# Mutating a nanobody against ribosomal protein bL21

Target sequence: MSGYAIVEAGGRQWRVEPGTQLRVNRLDAAVGSRHVIDRVLLAGDGTTVQVGQPYLPGAKVLCEVLEQTKGPKVITYKFRRRENYRKTVGHRQQLTKLLVKDIQI

Starting nanobody (VHH) sequence: QVQLVESGGGLVQPGGSLRLSCAASRSVDDFFFMGWYRQAPGKERESVASHVRGQPTEYADSVKGRFTISRDNAKNTVYLQMNSLKPEDTAVYYCTTLLSDSPLMSWGQGTQVTVSS

Folding the sequences together gives this model.
């Protein structure tokens, strides 16, 4: 029986199981490479639950990096009345998509 | 998405009791996970009580026998009954949940509990 975990990644906490896909702030990792999440708050199998304080020692969630991508473009629009100046400032959050492969307690 | 609002914190003497409330904007029946965490100054956030649907509630060793999590489904509210309070229980207490239909945990804003000797 495959289990589940609640992990901390990218400053947020996520429920994961094998097959879960996460979008987190960009990690310096190549697409297709392995990534390990070791900040595991809680893990269970439907009958028992182990809870970390705050993290379970030795617990790991193994992931594959699927994509390096960018989020939606955010545009800030500025005016300068005296100079009749207009400037658009765009920014996109850099994201990494992870595929959860395995949960090791 | 769910909104969580904690209340019931305050100043209490050692040996006293408090009951924290966490009012939710969704039915408690929608929760896969519900829990209480706390964070004392200069320390990491730690679990106090955690309940996963269909499984026994887990308590931190430091609070077993003194703290009890419960719920009132009619009021969409989760409670933490805290008895025999000690100065080391001083912290900001946070309610948290995971809805069955969402992968992300939600957190309340926190409520301060101060146990002064």
């Amino acid at each position: 029986m495959s289990g589940y975990a609640i992990v901390e990644a990218g400053g947020r906490q996520w429920r994961v199981e094998p097959g879960t896909q996460l979008r987190v702030n960009r990690l310096d990792a190549a697409v297709g490479s392995r990534h390990v999440i070791d900040r595991v708050l809680l893990a269970g199998d439907g009958t028992t639950v182990q809870v970390g304080q705050p993290y379970l020692p030795g617990a790991k969630v193994l992931c594959e990096v699927l994509e390096q991508t960018k989020g939606p473009k955010v545009i800030t629009y500025k005016f300068r009345r005296r100079e009749n100046y207009r400037k658009t400032v765009g920014h996109r959050q850099q994201l990494t998509k992870l595929l959860v492969k395995d949960i090791q307690i | 998405q769910v909104q969580l609002v904690e209340s019931g914190g305050g100043l209490v003497q050692p040996g006293g009791s408090l009951r924290l409330s966490c009012a939710a904007s969704r039915s408690v029946d929608d929760f896969f996970f519900m829990g209480w965490y706390r964070q004392a100054p200069g320390k990491e956030r730690e679990s106090v009580a955690s309940h996963v649907r269909g499984q026994p509630t887990e308590y931190a060793d430091s609070v077993k026998g003194r703290f009890t999590i419960s719920r009132d489904n009619a009021k969409n509210t989760v409670y933490l009954q805290m008895n025999s309070l000690k100065p080391e229980d001083t912290a900001v207490y946070y309610c948290t949940t995971l809805l069955s239909d969402s992968p992300l945990m939600s957190w309340g804003q926190g409520t301060q509990v101060t146990v002064s000797s």

The target is large ribosomal subunit protein bL21 from an unclassified Candidatus Omnitrophota bacterium, possibly just one domain of it. All structures and binding changes here are computed predictions, not experimental observations. Numbering runs sequentially along each chain, without an antibody numbering scheme.

The site lies largely on the target's strands, which present hydrophobic I6, L41, L42, V49 and V51, aromatic Y4, and the more polar stretch R12, Q13, W14 and R15. Loop residues G46 to T48 and G52 to P54 complete it.

The nanobody meets this surface with all three complementarity-determining loops (CDRs) and part of its framework. Each variant is built on and compared with the working design, the best sequence so far.

## Variant 1: F32->L

The predicted effect of F32->L on binding, judged against the starting design, is a large reduction. In CDR1, F32 rests against the target's Y4 and R15, and with leucine there the nanobody cannot be placed reliably. A flat ring suits both a tyrosine and an arginine as neighbors, so hydrophobicity alone is probably not enough. F32 stays.

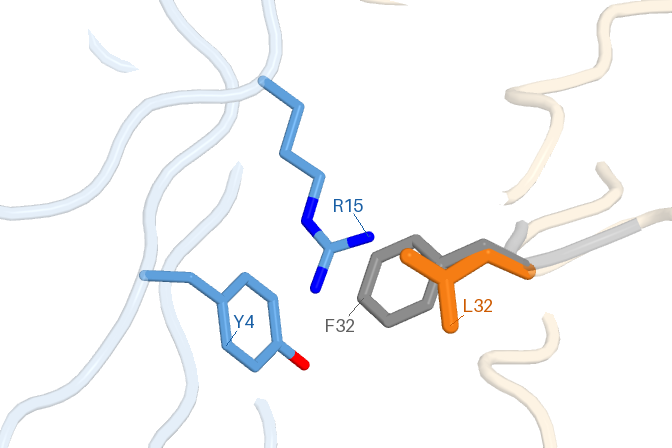
F32->L laid onto the earlier design's pose, with the old side chain in gray, the new one in orange and target residues Y4 and R15 in blue. These views use one predicted model apiece and draw its polar contacts as dashes; the text follows the consensus of the predictions, so the two can differ.

## Variant 2: F33->W

Our model suggests that F33->W severely hinders recognition of the target. F33, also in CDR1, lies against the target's hydrophobic I6 and L42. Tryptophan leaves the binding geometry uncertain, perhaps because its larger ring does not fit there, and the mutation is dropped.

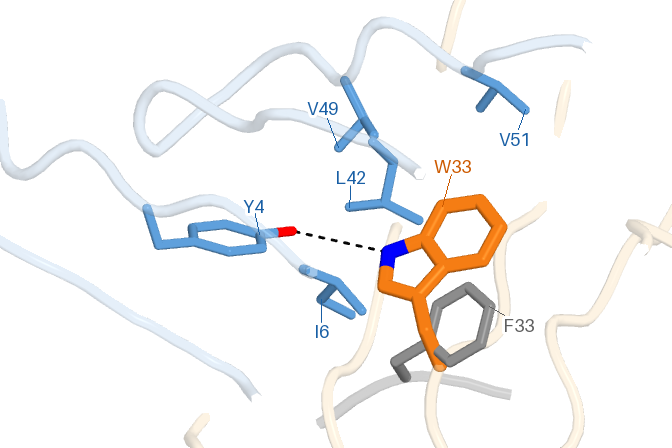
F33->W among target residues Y4, I6, L42, V49 and V51.

## Variant 3: L104->F

L104->F is flagged for a large predicted loss of affinity. L104 in CDR3 touches the target's R12 and W14, whereas the variant has no dependable placement. A ring might seem a natural partner for those residues, but its rigid bulk may be hard to accommodate. It is not kept.

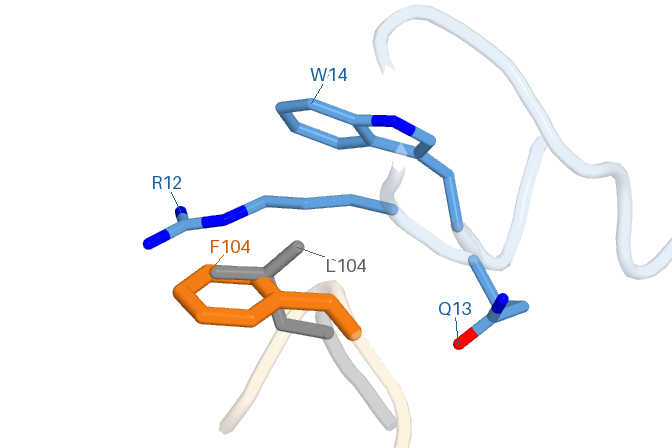
L104->F beside target residues R12, Q13 and W14.

## Variant 4: L104->E

The computed effect of L104->E on binding is an improvement. Glutamate keeps leucine's contact with the target's W14 and forms a salt bridge with its R12. The likely advantage is that its methylene groups can still lie against the ring while its carboxylate pairs with the positive charge. E104 enters the working design.

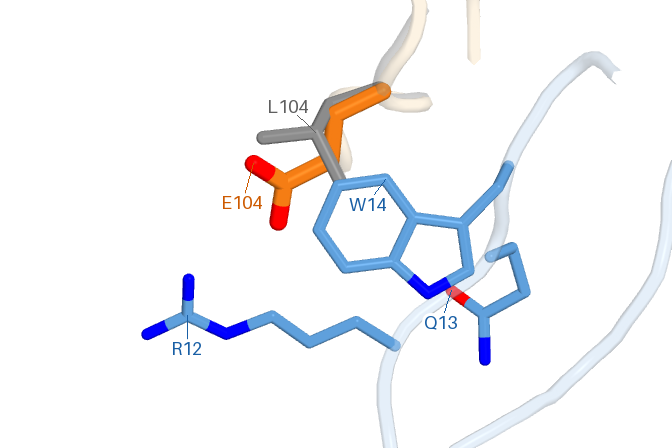
L104->E beside target residues R12, Q13 and W14.

## Variant 5: Q55->H

Our model suggests that Q55->H has little effect on recognition. In the working design, Q55 of CDR2 hydrogen-bonds to the target's G46 backbone and touches its T47 and V49. Histidine loses that bond and sits against target T48 and V49, so this region appears to accept either arrangement. Q55 is retained.

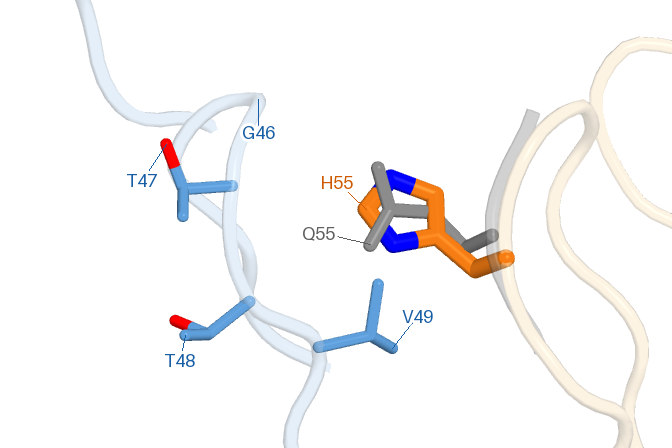
Q55->H near target residues G46, T47, T48 and V49.

## Variant 6: F33->W

F33->W, now made with E104 present, is flagged for a large predicted affinity loss. Phenylalanine's contacts with the target's I6 and L42 again give way to an uncertain complex. The salt bridge elsewhere evidently does not compensate, and F33 stays.

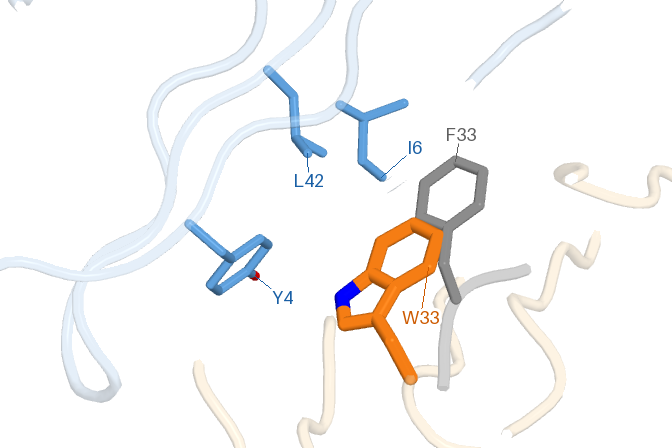
F33->W with target residues Y4, I6 and L42.

## Variant 7: F32->Y + L98->N

The predicted effect of F32->Y + L98->N on binding is a large reduction. Beforehand, F32 meets the target's Y4 and R15, while L98 in CDR3 meets its I6 and R15. Afterward, no reliable arrangement emerges. Both mutations add polar groups that may be costly to bury, but their effects cannot be separated. Neither is kept.

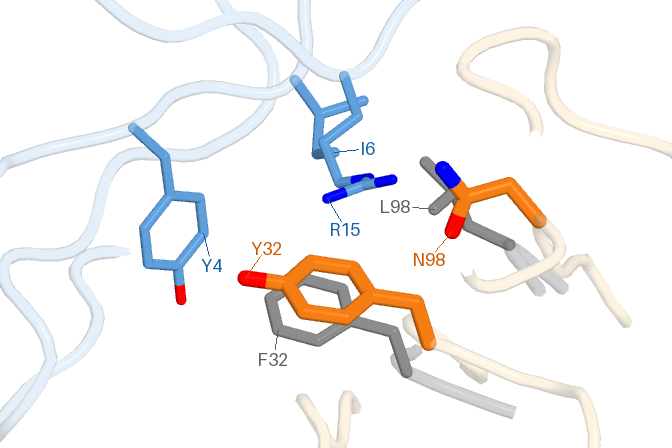
F32->Y + L98->N with target residues Y4, I6 and R15.

## Variant 8: P103->H

Our model suggests that P103->H leaves recognition about the same. Proline and histidine at this CDR3 position make the same backbone-to-backbone hydrogen bond with the target's R15, which probably explains the tolerance. The binder's S102 also gains a backbone hydrogen bond to that arginine, without evident benefit. P103 remains.

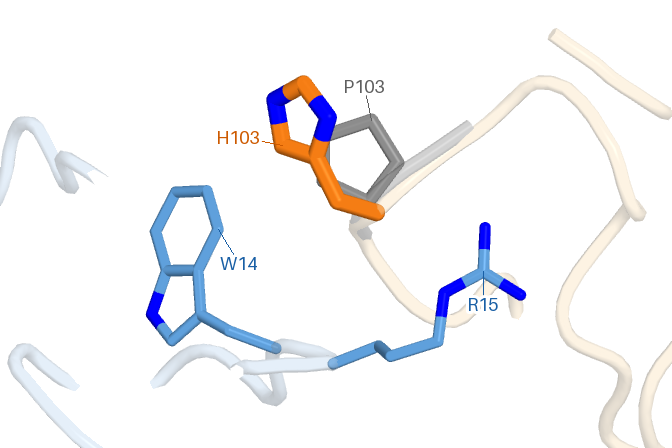
P103->H next to target residues W14 and R15.

## Variant 9: F32->G

F32->G is flagged for a steep fall in predicted affinity. Glycine removes the side chain that meets the target's Y4 and R15, and the nanobody's position becomes doubtful. Lost contact surface is a plausible cause, perhaps compounded by a more flexible CDR1. The working design is unchanged.

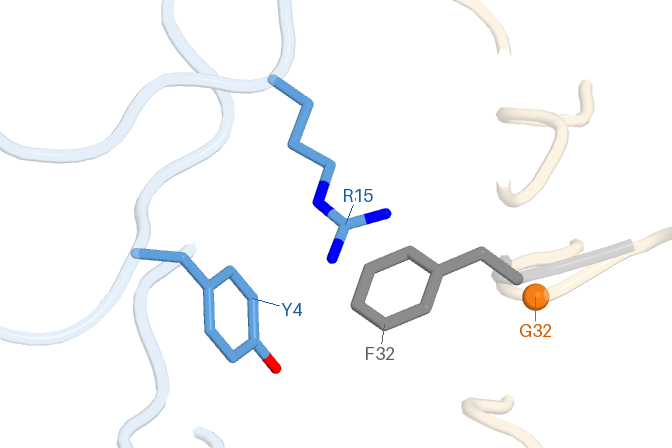
F32->G laid onto the earlier design's pose, with target residues Y4 and R15.

## Variant 10: V52->F

Judged against the working design, V52->F greatly reduces predicted binding. V52 in CDR2 makes a compact hydrophobic contact with the target's V49. Phenylalanine gives no trustworthy complex, possibly because there is little spare room, so valine stays.

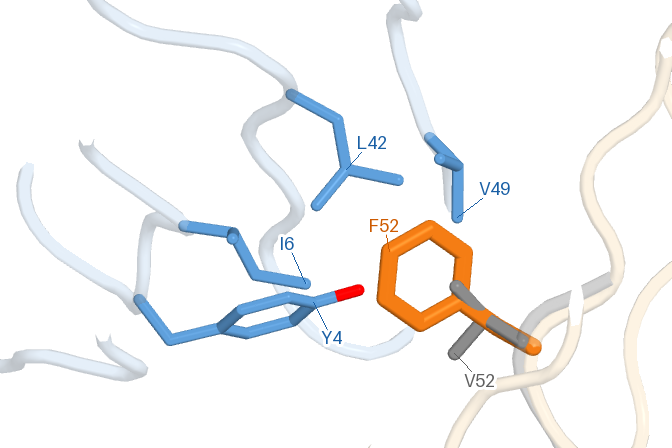
V52->F laid onto the earlier design's pose, with target residues Y4, I6, L42 and V49.

## Variant 11: F32->G + F33->M

Our model suggests that F32->G + F33->M strongly hinders recognition. The pair removes the rings that meet the target's Y4 and R15 and its I6 and L42, leaving no dependable placement. F32->G is already very damaging alone, so this says little about methionine. Both mutations are dropped.

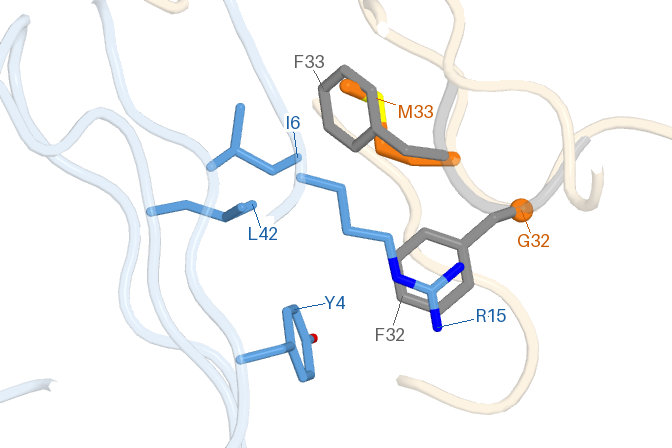
F32->G + F33->M laid onto the earlier design's pose, with target residues Y4, I6, R15 and L42.

## Variant 12: Q55->N + L99->A

Q55->N + L99->A is flagged for a predicted gain in affinity. The shorter asparagine keeps contact with the target's V49 but gives up its T47 and the hydrogen bond to its G46 backbone. Position 99 in CDR3 makes no steady target contact as either leucine or alanine. These contacts do not explain the gain, and neither mutation can be credited alone. Both join E104 in the working design.

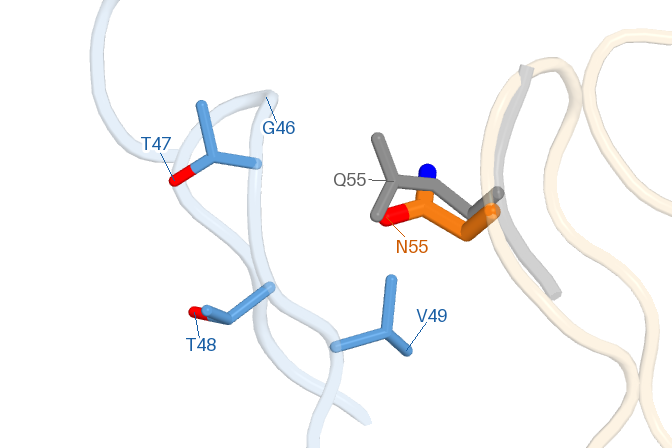
Q55->N near target residues G46, T47, T48 and V49.

## Variant 13: S50->R

The modelled effect of S50->R on binding is a large reduction. The small S50 of CDR2 sits against the target's V51, and with arginine the complex becomes uncertain. A long, charged side chain is probably difficult to house beside that valine. S50 is retained.

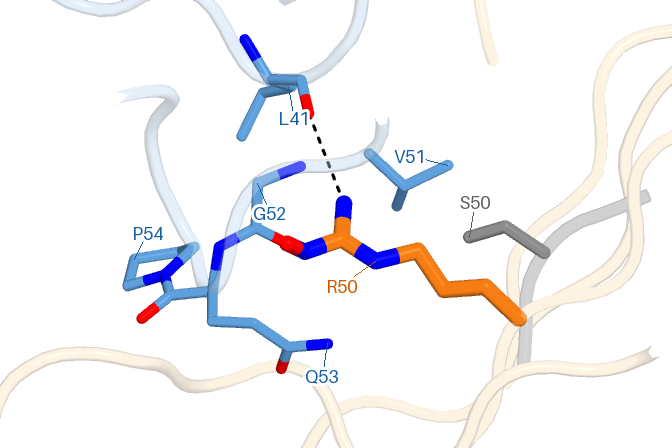
S50->R with target residues L41, V51, G52, Q53 and P54.

## Variant 14: F32->Y + F33->V

Our model suggests that F32->Y + F33->V greatly impairs recognition. Tyrosine adds a hydroxyl to the ring facing the target's Y4 and R15, while valine shortens the side chain facing its I6 and L42. The nanobody can no longer be positioned reliably. Valine may fall short of its partners, but either mutation could be responsible, and neither is kept.

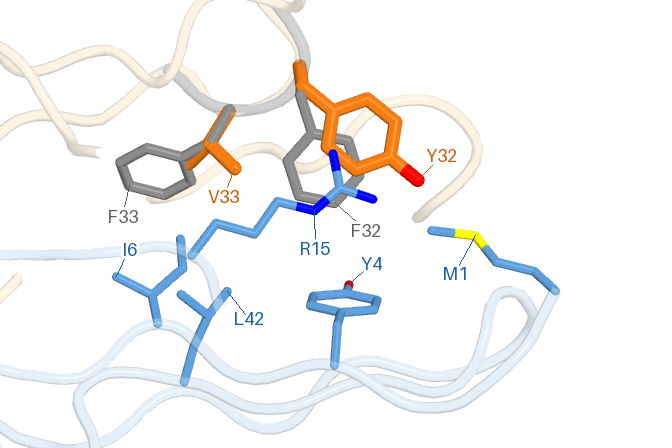
F32->Y + F33->V laid onto the earlier design's pose, with target residues M1, Y4, I6, R15 and L42.

## Variant 15: F32->I + L98->Y

F32->I + L98->Y is flagged for a large computed loss of affinity. A ring disappears beside the target's Y4 and R15, another replaces the leucine beside its I6 and R15, and no convincing complex results. This is consistent with position 32 needing an aromatic, although crowding at 98 could also contribute. The pair is discarded.

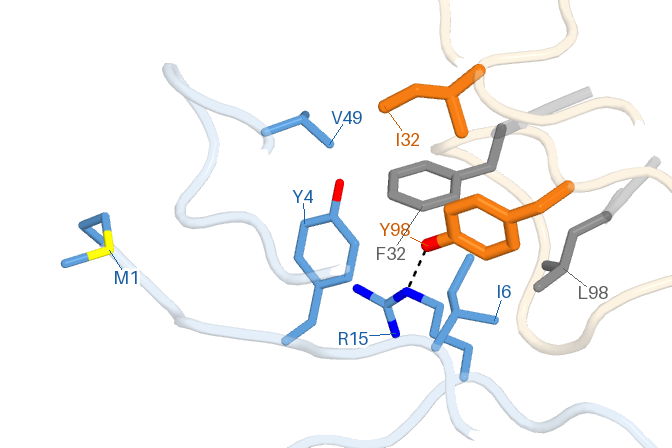
F32->I + L98->Y with target residues M1, Y4, I6, R15 and V49.

## Variant 16: F32->W

The predicted effect of F32->W, judged against the working design, is improved binding. Tryptophan preserves the contacts with the target's Y4 and R15 and also reaches its I6. Together with the losses for leucine and glycine, this suggests that the position rewards a broad aromatic face. Notice that the same substitution fares very badly at 33, so adjacent residues need separate judgments. W32 is carried forward.

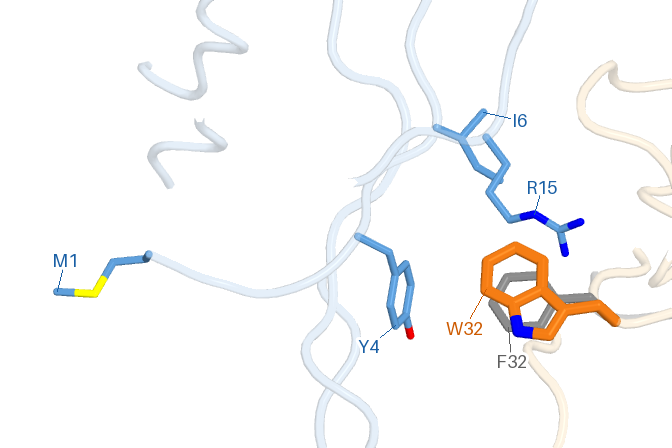
F32->W with target residues M1, Y4, I6 and R15.

## Variant 17: S50->W + S102->Q

Our model suggests that S50->W + S102->Q severely hinders recognition. Like serine, W50 touches the target's V51. In CDR3, Q102 only grazes the target's R15, to which S102 makes a backbone hydrogen bond.

The changes also spread. Binder V52 loses its contact with target L42, and binder E58 loses target V51, while framework S47 gains hydrogen bonds to the target's G52 backbone and Q53. The bulky tryptophan may displace its neighbors, though its effect is not isolated. New hydrogen bonds do not guarantee a better interface, and both serines stay.

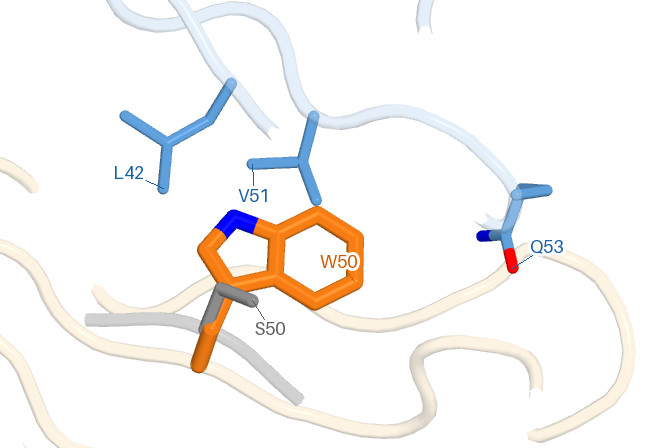
S50->W with target residues L42, V51 and Q53.

## Variant 18: P103->Q

P103->Q is flagged as making little difference to predicted affinity. Glutamine keeps the backbone pairing with the target's R15, adds contacts with its W14 and L22, and hydrogen-bonds to its Q21 backbone. The cost of ordering a more flexible residue may offset these additions. P103 remains.

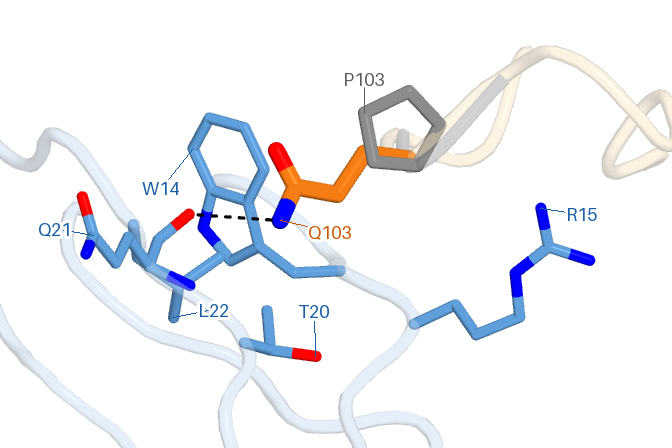
P103->Q with target residues W14, R15, T20, Q21 and L22.

## Variant 19: E58->H

The computed effect of E58->H on binding is roughly neutral. Both side chains at this CDR2 position lean against the target's V51, suggesting that the contact does not depend on a negative charge. E58 is retained.

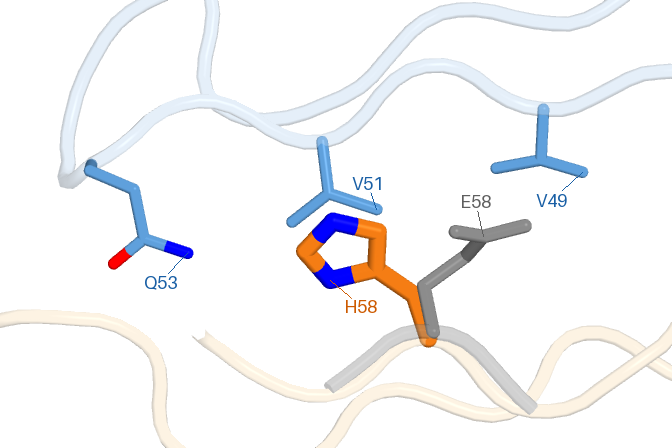
E58->H with target residues V49, V51 and Q53.

## The resulting design: F32->W + Q55->N + L99->A + L104->E

The best design overall is variant 16. It is predicted to bind far better than the starting nanobody, and its interface is modelled with confidence.

Final sequence: QVQLVESGGGLVQPGGSLRLSCAASRSVDDFWFMGWYRQAPGKERESVASHVRGNPTEYADSVKGRFTISRDNAKNTVYLQMNSLKPEDTAVYYCTTLASDSPEMSWGQGTQVTVSS

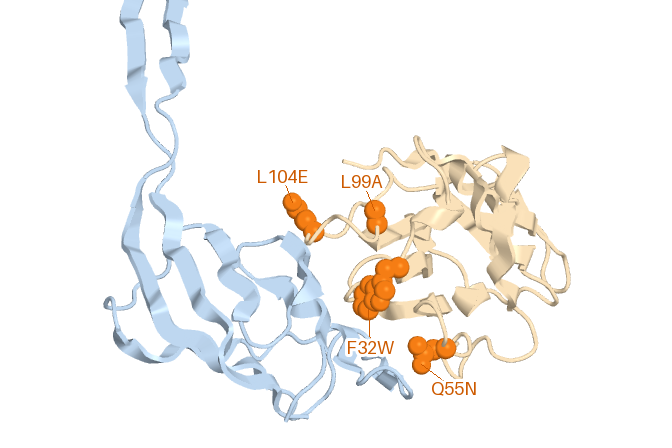
The whole final complex, with the target in pale blue, the binder in pale orange and the side chains that differ from the start as orange spheres.

## What this target wants from a binder

The predictions favor closely fitted hydrophobic side chains over the target's Y4, I6, R15 and L42: tryptophan at binder position 32, phenylalanine at 33 and leucine at 98, though 98 is only ever changed in pairs. Beside the target's R12 and W14, they favor glutamate at 104.

In the model, CDR3 also holds the target through its backbone, with S100, P103 and S102 bonding to target R15, and M105 to target Q13. The framework adds Y37, E44, S47 and W107, which meet the target's L41, P54, Q53 and Q13 respectively, but their side-chain preferences are untested.

Against the target's L42, V49 and V51, the predictions favor small residues at binder positions 50 and 52. Positions 55, 58 and 103 tolerate the alternatives tried, and N55 with A99 is favored as a pair. The changes to avoid are removing the ring at 32, enlarging the ring at 33, placing phenylalanine at 104, and adding bulk at 50 or 52.